Target, the replication factor C small subunit from Euryarchaeota (possibly a single domain of it): MRKAINALQSSAAIEREIEKETIYDMAASVRPDEMRKILDSALGGSFDKARDQLSLLIEKGTFSEEIIKVIHRIIFDLDITNDKKVRLIDRLGETEFRITEGADERIQLDALLAYIALME

Starting design, a 69-residue minibinder: MKKEKEEKEKKKIQAAIVLIYAENGLDEEAVEKELEEIVKENGLDSELARRLQKEVREFYKKYKKEKAS

Backbone model:
Amino acid sequence: MRKAINALQSSAAIEREIEKETIYDMAASVRPDEMRKILDSALGGSFDKARDQLSLLIEKGTFSEEIIKVIHRIIFDLDITNDKKVRLIDRLGETEFRITEGADERIQLDALLAYIALME
Amino acid sequence: MKKEKEEKEKKKIQAAIVLIYAENGLDEEAVEKELEEIVKENGLDSELARRLQKEVREFYKKYKKEKAS
């Protein structure tokens, strides 16, 4: 067993600094199951529920880039038709492009959820 | 029954308004014009749509004001 593991645990100041960085990394990232719940709410036609859930991620400090990456990753696993997957991927790319060009991140992410809620 | 139908229409209108803002930004005149067309084409409650549009506008104005501060 590496003695470096024990040294990290015995150094409270260093351990606290490592824990802070880990918490910030976890707060900047969203788990796929969290994002899946939001997308399922929107797919069920509940835009307002999906928006409220998205608000919680944003309040935690999650970046729009991370939200977009996770959505892109899980689209392929959604229980929807291939036509809907293609349309969603296209809209997601549009959302990302608009944000990169300086569009309001909150409006564009809300609009992505609204698009999903209206897809049927 | 009446309440359930009203809530479903409200959700559709809210989603449509947000999409219109995403296309037009906070250009109020463009948003109102496009919303009126959607209301007519889909037979939606125009008074409800107008009320919801004001609510969405205020939400994003408040958000942008806080972000700019």

The site was a mostly helical surface of the target, with hydrophobic residues (F47, I107, A111, A114, Y115, L118) among charged and polar ones (R91, R98, R106, Q108, D110). The starting binder met it with helix 1, from K12 to E23, and with F59, Y60 and Y63 of helix 3. All structures here were modeled, and every effect on binding was a computed estimate, untested by experiment.

## Mutant 1

The substitution was E to R at position 66, in helix 3, where the glutamate had no lasting contact with the target. Note: this substitution was expected to weaken the complex greatly.

The mutant could not be placed on the target with confidence. The charge reversal may have been unfavorable near target R106, but no lost contact explained so large an effect. The starting design remained the running best.

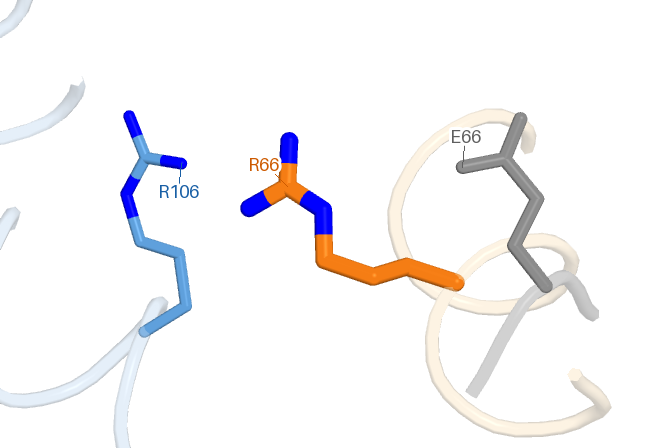
E to R at position 66, laid onto the earlier pose, with the old side chain in gray, the new one in orange and target R106 in blue. These views use one predicted model apiece and draw its polar contacts as dashes; the text follows the consensus of the predictions, so the two can differ.

## Mutant 2

This mutant combined V to A at position 18, in helix 1, with D to N at position 27, in a loop. V18 had packed against target F47, D110, A111 and A114, while D27 had no regular partner on the target. In this binder, the pair boosted predicted binding, and the mutant became the running best.

A18 touched only F47, and N27 stayed off the target. Binder K11 gained a hydrogen bond to target S46, and binder K12 left target L118. The smaller side chain may have let helix 1 settle differently, although neither substitution was tested alone.

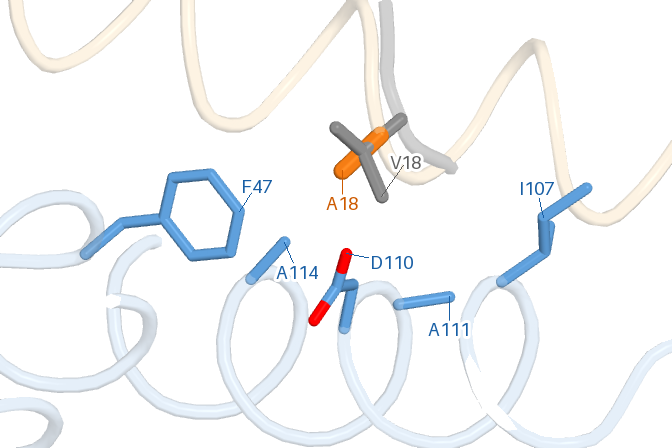
V to A at position 18, with target F47, I107, D110, A111 and A114.

## Mutant 3

Three substitutions came together: A to S at position 22, F to D at position 59 and Y to F at position 60. In helix 1, the A22 backbone had hydrogen-bonded to target Q108. In helix 3, F59 had rested on target R106, and Y60 had packed against target I107 and D110, with a hydrogen bond to the latter. These changes, applied to this binder, yielded a far looser predicted binder of the target.

No reliable bound pose emerged. Losing the ring at position 59 or the hydroxyl at position 60 could have loosened helix 3, but the three effects could not be separated.

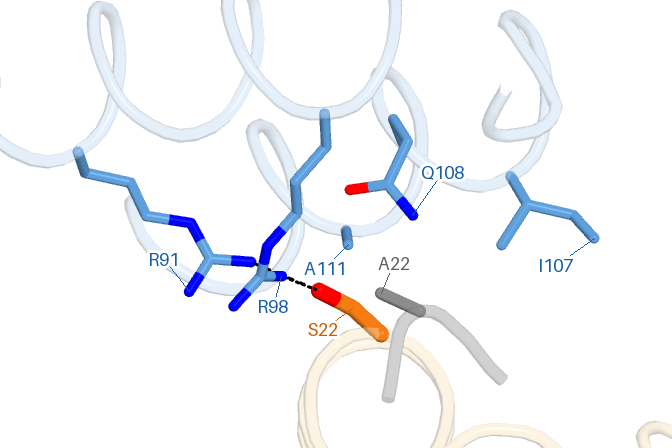
A to S at position 22, with target R91, R98, I107, Q108 and A111.

## Mutant 4

Helix 1 received L to V at position 19 and E to L at position 23. L19 had lain against target A111, A114 and Y115, and E23 had formed a salt bridge with target R98. Regarding the target, this variant was predicted to be a much worse binder than the running best.

The modeled complex was too uncertain to assign contacts. Valine has less reach than leucine and favors helices less, and leucine cannot form a salt bridge, so either change could have contributed.

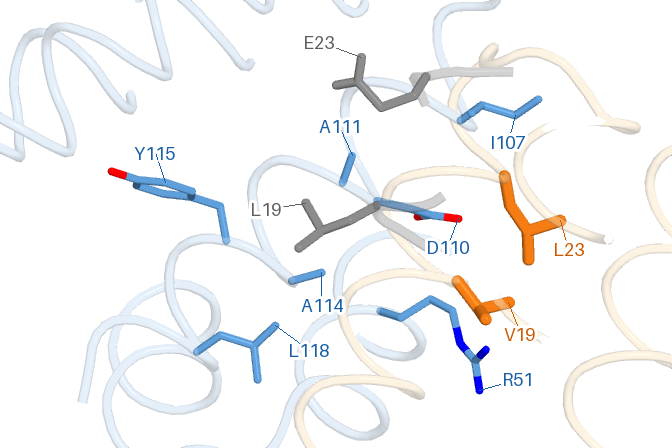
L to V at position 19 and E to L at position 23, laid onto the earlier pose, with target residues including A111, A114 and Y115.

## Mutant 5

The substitution was K to N at position 11, in helix 1, where the lysine had hydrogen-bonded to target S46. Note: this change was expected to strengthen the complex, and it was carried forward.

N11 packed against target S46 and D48 and hydrogen-bonded to the backbone of F47 and D48. A short amide suits the exposed backbone where a loop enters a helix, and probably anchored this end better than a flexible lysine. Elsewhere, binder A18 reached target D110, and a salt bridge from binder K67 to target E105 appeared as one from binder K64 to target D104 disappeared.

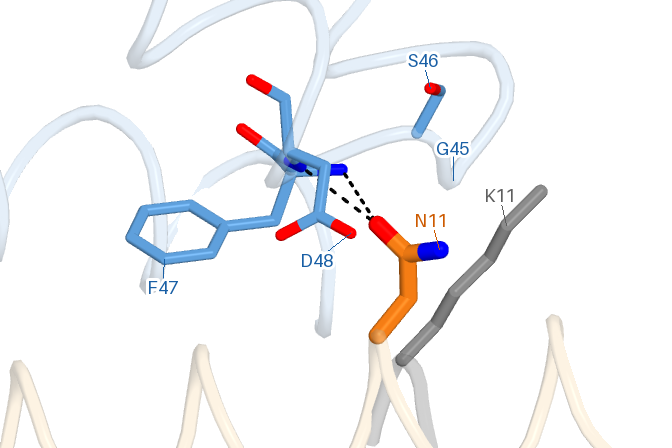
K to N at position 11, with target G45, S46, F47 and D48.

## Mutant 6

This mutant carried E to R at position 37 in helix 2, plus L to V at position 48 and Y to L at position 63 in helix 3. Only Y63 had consistently touched the target, at D104 and R106. In this binder, the combination sharply reduced predicted binding.

None of the new residues held a target contact. The binder lost the E23 salt bridge to R98, along with the packing of A18 against D110 and of F59 against R106, while its K12 and Y21 picked up target L118 and I107. This suggested a shifted pose, with no single substitution clearly responsible.

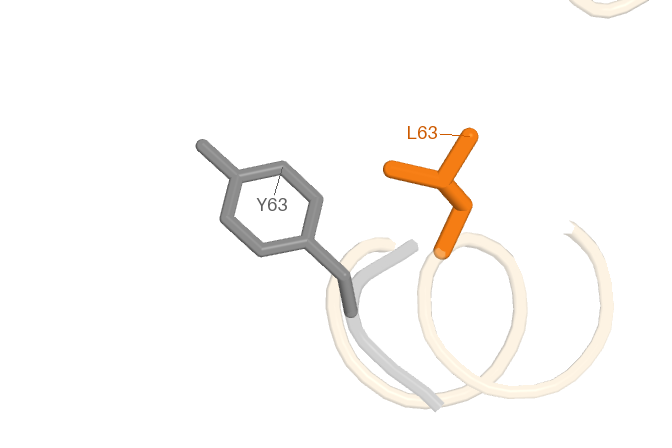
Y to L at position 63, with the old binder laid onto the new pose and no target residue near enough to draw.

## Mutant 7

The substitutions were Q to L at position 14, F to Y at position 59 and Y to L at position 63. Q14, in helix 1, had touched target F47. F59 and Y63 had both leaned on target R106, and Y63 also on D104. Applied to this binder, the three yielded a tighter predicted binder, which became the running best.

L14 packed against target F47 and D48, Y59 hydrogen-bonded to R106, and L63 lay against that same arginine. Binder K10 gained a salt bridge with target D48, while the K67 bridge to E105 was lost. A more hydrophobic neighbor for F47 and a hydroxyl for R106 were both plausible gains, though neither was isolated. L63 was evidently tolerable in this company.

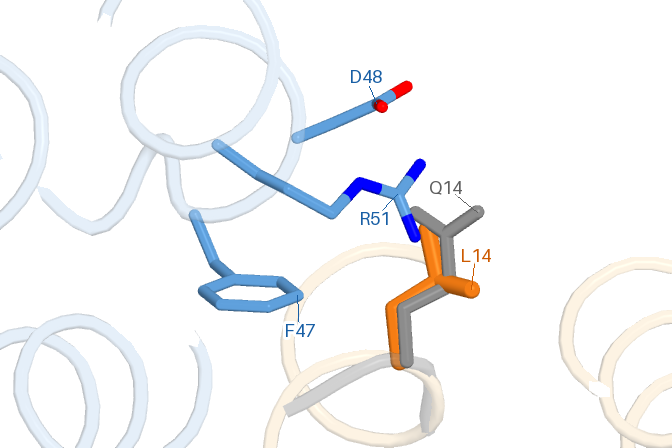
Q to L at position 14, with target F47, D48 and R51.

## Mutant 8

The substitution was A to E at position 18, where the alanine had sat against target F47 and D110. Regarding the target, the E18 variant was modeled as a far worse binder than the running best.

E18 touched F47, D110 and A114, bringing its negative charge close to that of D110. Repulsion and the cost of partly burying a carboxylate probably outweighed the added packing.

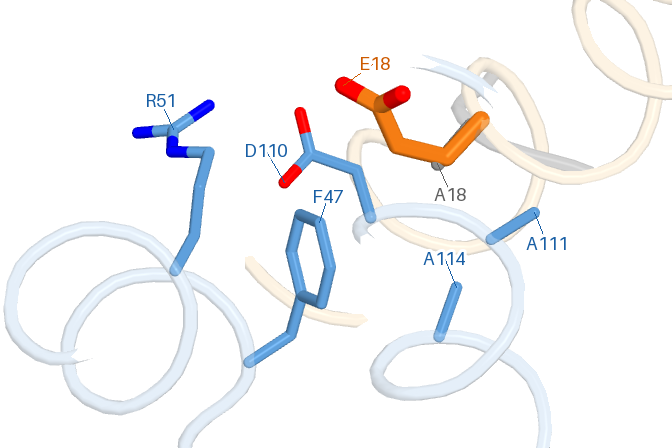
A to E at position 18, with target F47, R51, D110, A111 and A114.

## Mutant 9

Helix 1 received K to R at position 10, where the lysine had formed a salt bridge with target D48. Note: this substitution was expected to leave the strength of the complex about unchanged.

R10 kept the bridge but also came near the positive charge of target R51. Either basic residue seemed able to serve D48, and the running best retained K10.

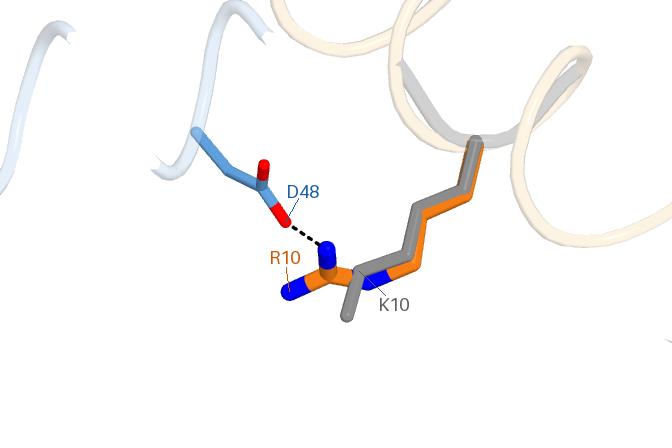
K to R at position 10, with target D48.

## Mutant 10

The substitution was Y to W at position 60. The tyrosine had packed against target I107 and hydrogen-bonded to target D110. In this binder, tryptophan greatly reduced computed binding.

W60 made no persistent contact with the target. Its larger ring system lacks the hydroxyl and probably could not fit the way the tyrosine had.

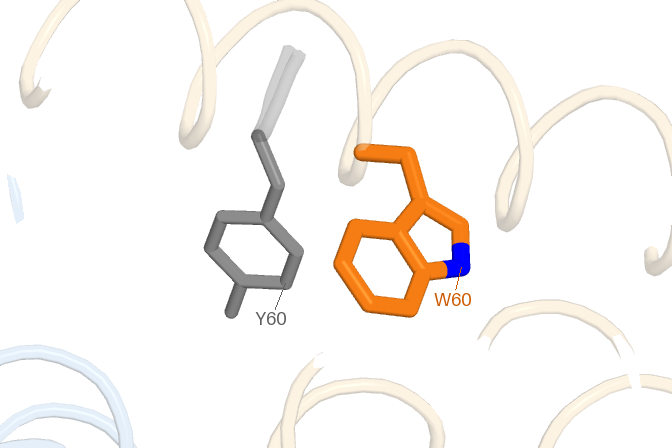
Y to W at position 60, with the old binder laid onto the new pose and no target residue within drawing range.

## Mutant 11

This mutant paired L to T at position 19 with A to S at position 22. L19 had covered target A111, A114 and Y115, and the A22 backbone had bonded to target Q108. The pair, applied to this binder, was predicted to yield a much looser binder.

S22 kept the backbone bond and added a hydrogen bond to target R98, but T19 lost hold of the target. The missing hydrophobic packing was the likelier cause, although the serine was never tested alone.

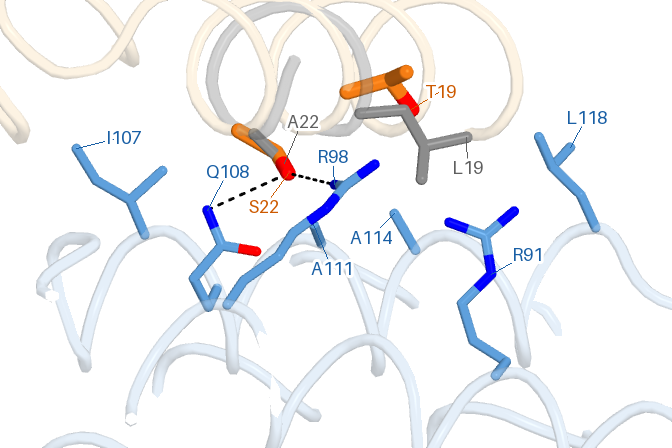
A to S at position 22 and L to T at position 19, with target residues including R98, Q108, A111 and A114.

## Mutant 12

The substitution was E to Q at position 28, in helix 2, where the glutamate had no stable target contact. Regarding the target, this variant was computed to be a far worse binder than the running best.

Q28 also stayed clear of the target, yet binder Y59 lost its bond to R106, and binder Y60 lost both I107 and D110. An indirect effect on the placement of helix 3 was possible, but the contacts did not show how it arose.

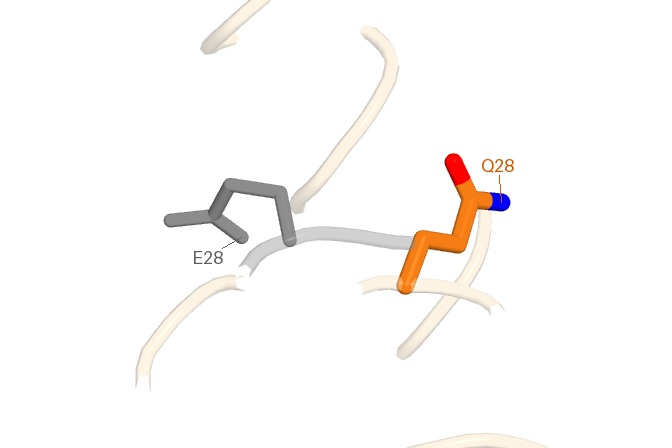
E to Q at position 28, with no target residue close enough to show.

## Mutant 13

Helix 1 received I to F at position 20, where the isoleucine had not steadily engaged the target. Note: this substitution was expected to weaken the complex.

F20 did not engage it either, and binder Y59 gained packing against target R51. The contacts left the decline unexplained, though the bulkier ring may have disturbed the binder's own packing.

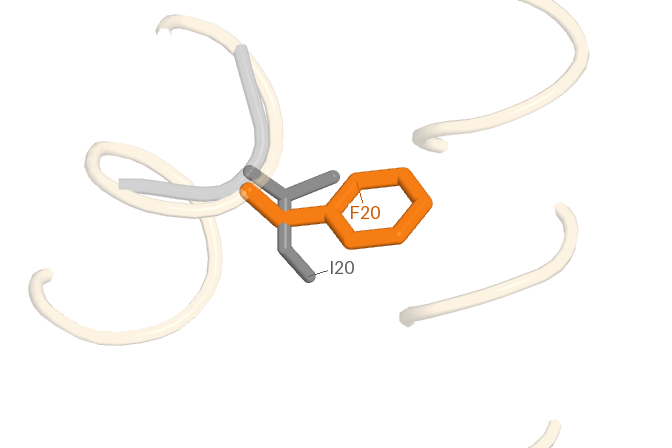
I to F at position 20, with no target residue near enough to appear.

## Mutant 14

The substitution was Y to M at position 60, replacing the ring that lay on target I107 and the hydroxyl that bonded to target D110. In this binder, methionine reduced predicted binding by a wide margin.

M60 still packed against I107, but the hydrogen bond was gone. Together with the tryptophan result, this suggested that hydrophobic bulk was insufficient here without the shape and hydroxyl of tyrosine.

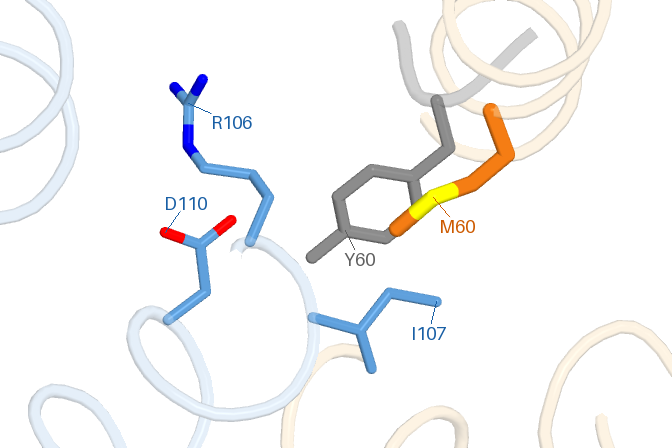
Y to M at position 60, with target R106, I107 and D110.

## Mutant 15

The substitution was L to Q at position 19, where the leucine had rested on target A111, A114 and Y115. Applied to this binder, it yielded a looser modeled binder of the target.

Q19 packed against A114 and Y115 and hydrogen-bonded to target R91 and the A111 backbone. The new bonds probably did not repay the cost of stripping water from an amide on a largely hydrophobic patch.

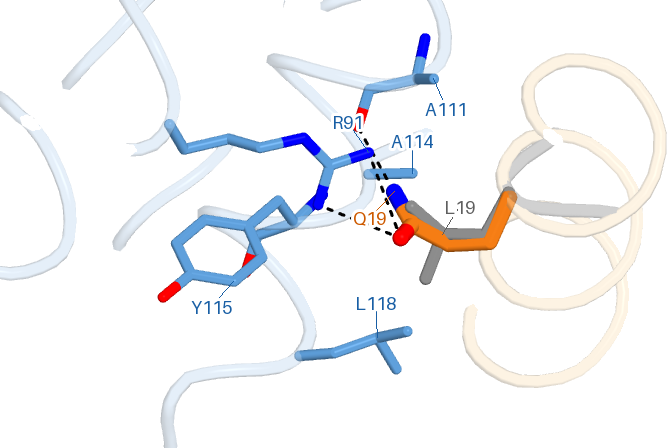
L to Q at position 19, with target R91, A111, A114, Y115 and L118.

## Mutant 16

Helix 1 received A to I at position 22, whose backbone had hydrogen-bonded to target Q108. Regarding the target, the I22 variant was expected to be a much worse binder than the running best.

No trustworthy placement on the target was found. A backbone hydrogen bond requires a close approach, which the bulky, branched isoleucine probably blocked.

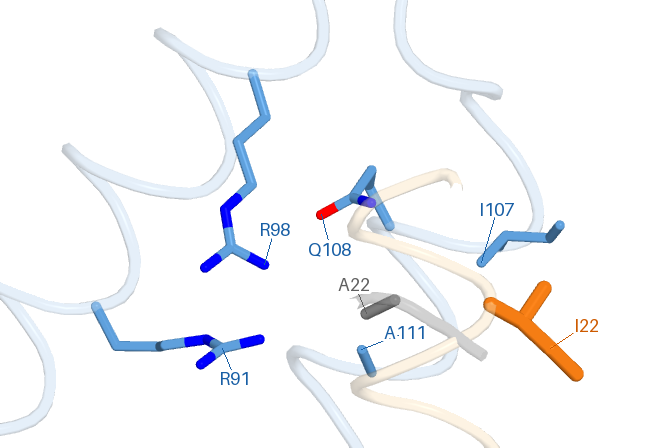
A to I at position 22, laid onto the earlier pose, with target R91, R98, I107, Q108 and A111.

## Mutant 17

This mutant combined A to I at position 16, L to M at position 19 and E to R at position 66. A16, in helix 1, had only grazed target L118, L19 had covered target A111, A114 and Y115, and E66 had no lasting contact. Note: the combination was expected to leave the complex about as strong as before, and the running best was kept.

I16 packed against L118, M19 kept the leucine's contacts and added target R91, and R66 brushed target E59. Methionine appeared to be a workable hydrophobic replacement, although gains and losses could have canceled. R66 was tolerated here, so its effect in the starting design seemed to depend on the surrounding sequence.

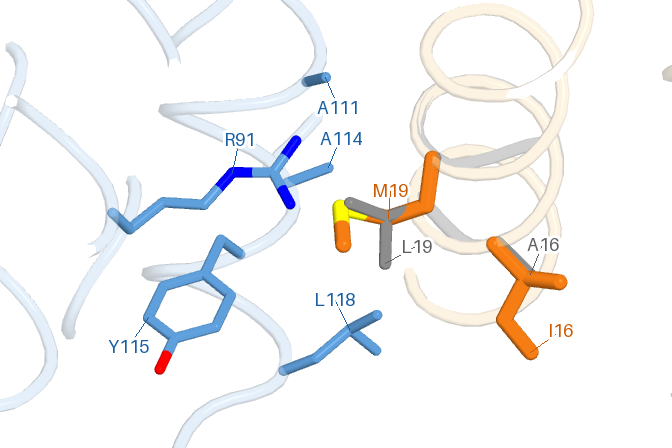
L to M at position 19 and A to I at position 16, with target R91, A111, A114, Y115 and L118.

## The resulting design

The overall best was mutant 7: MKKEKEEKEKNKILAAIALIYAENGLNEEAVEKELEEIVKENGLDSELARRLQKEVREYYKKLKKEKAS

It carried K to N at position 11, Q to L at position 14, V to A at position 18, D to N at position 27, F to Y at position 59 and Y to L at position 63. Its interface was modeled with confidence, and it was predicted to bind far better than the starting design.

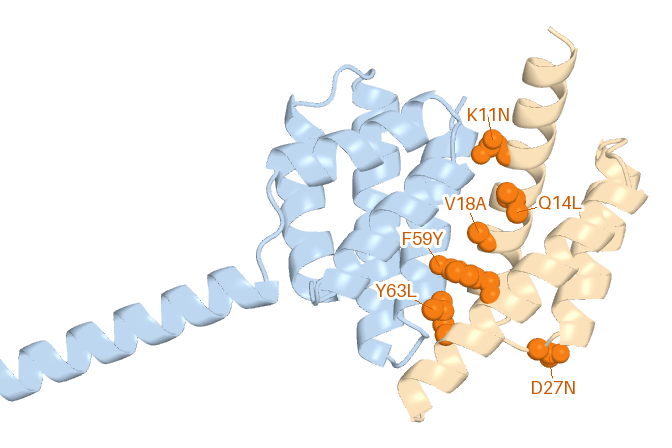
The whole final complex, with the target in pale blue, the binder in pale orange and the side chains that differ from the start as orange spheres.

## What the target wanted

Along binder helix 1, the predictions favored a close-fitting hydrophobic face: L14, A15 and A18 around target F47, and leucine or perhaps methionine at position 19 over target A111, A114 and Y115. A small alanine at position 22 suited the backbone bond to target Q108. Polar anchors flanked this face, with asparagine at position 11 for the backbone of target F47 and D48, lysine or arginine at position 10 for D48, and glutamate at position 23 for target R98. On helix 3, the predictions favored tyrosine at position 60 for target I107 and D110, while Y59 and L63, adopted together with L14, met target R106.

The predictions argued against a negative charge at position 18, a short or polar side chain at position 19, a bulky one at position 22, and every tested replacement of Y60. They also favored keeping I20 and E28, although neither held a contact with the target. Extra hydrogen bonds did not rescue predicted binding when the hydrophobic side chain at position 19 was given up.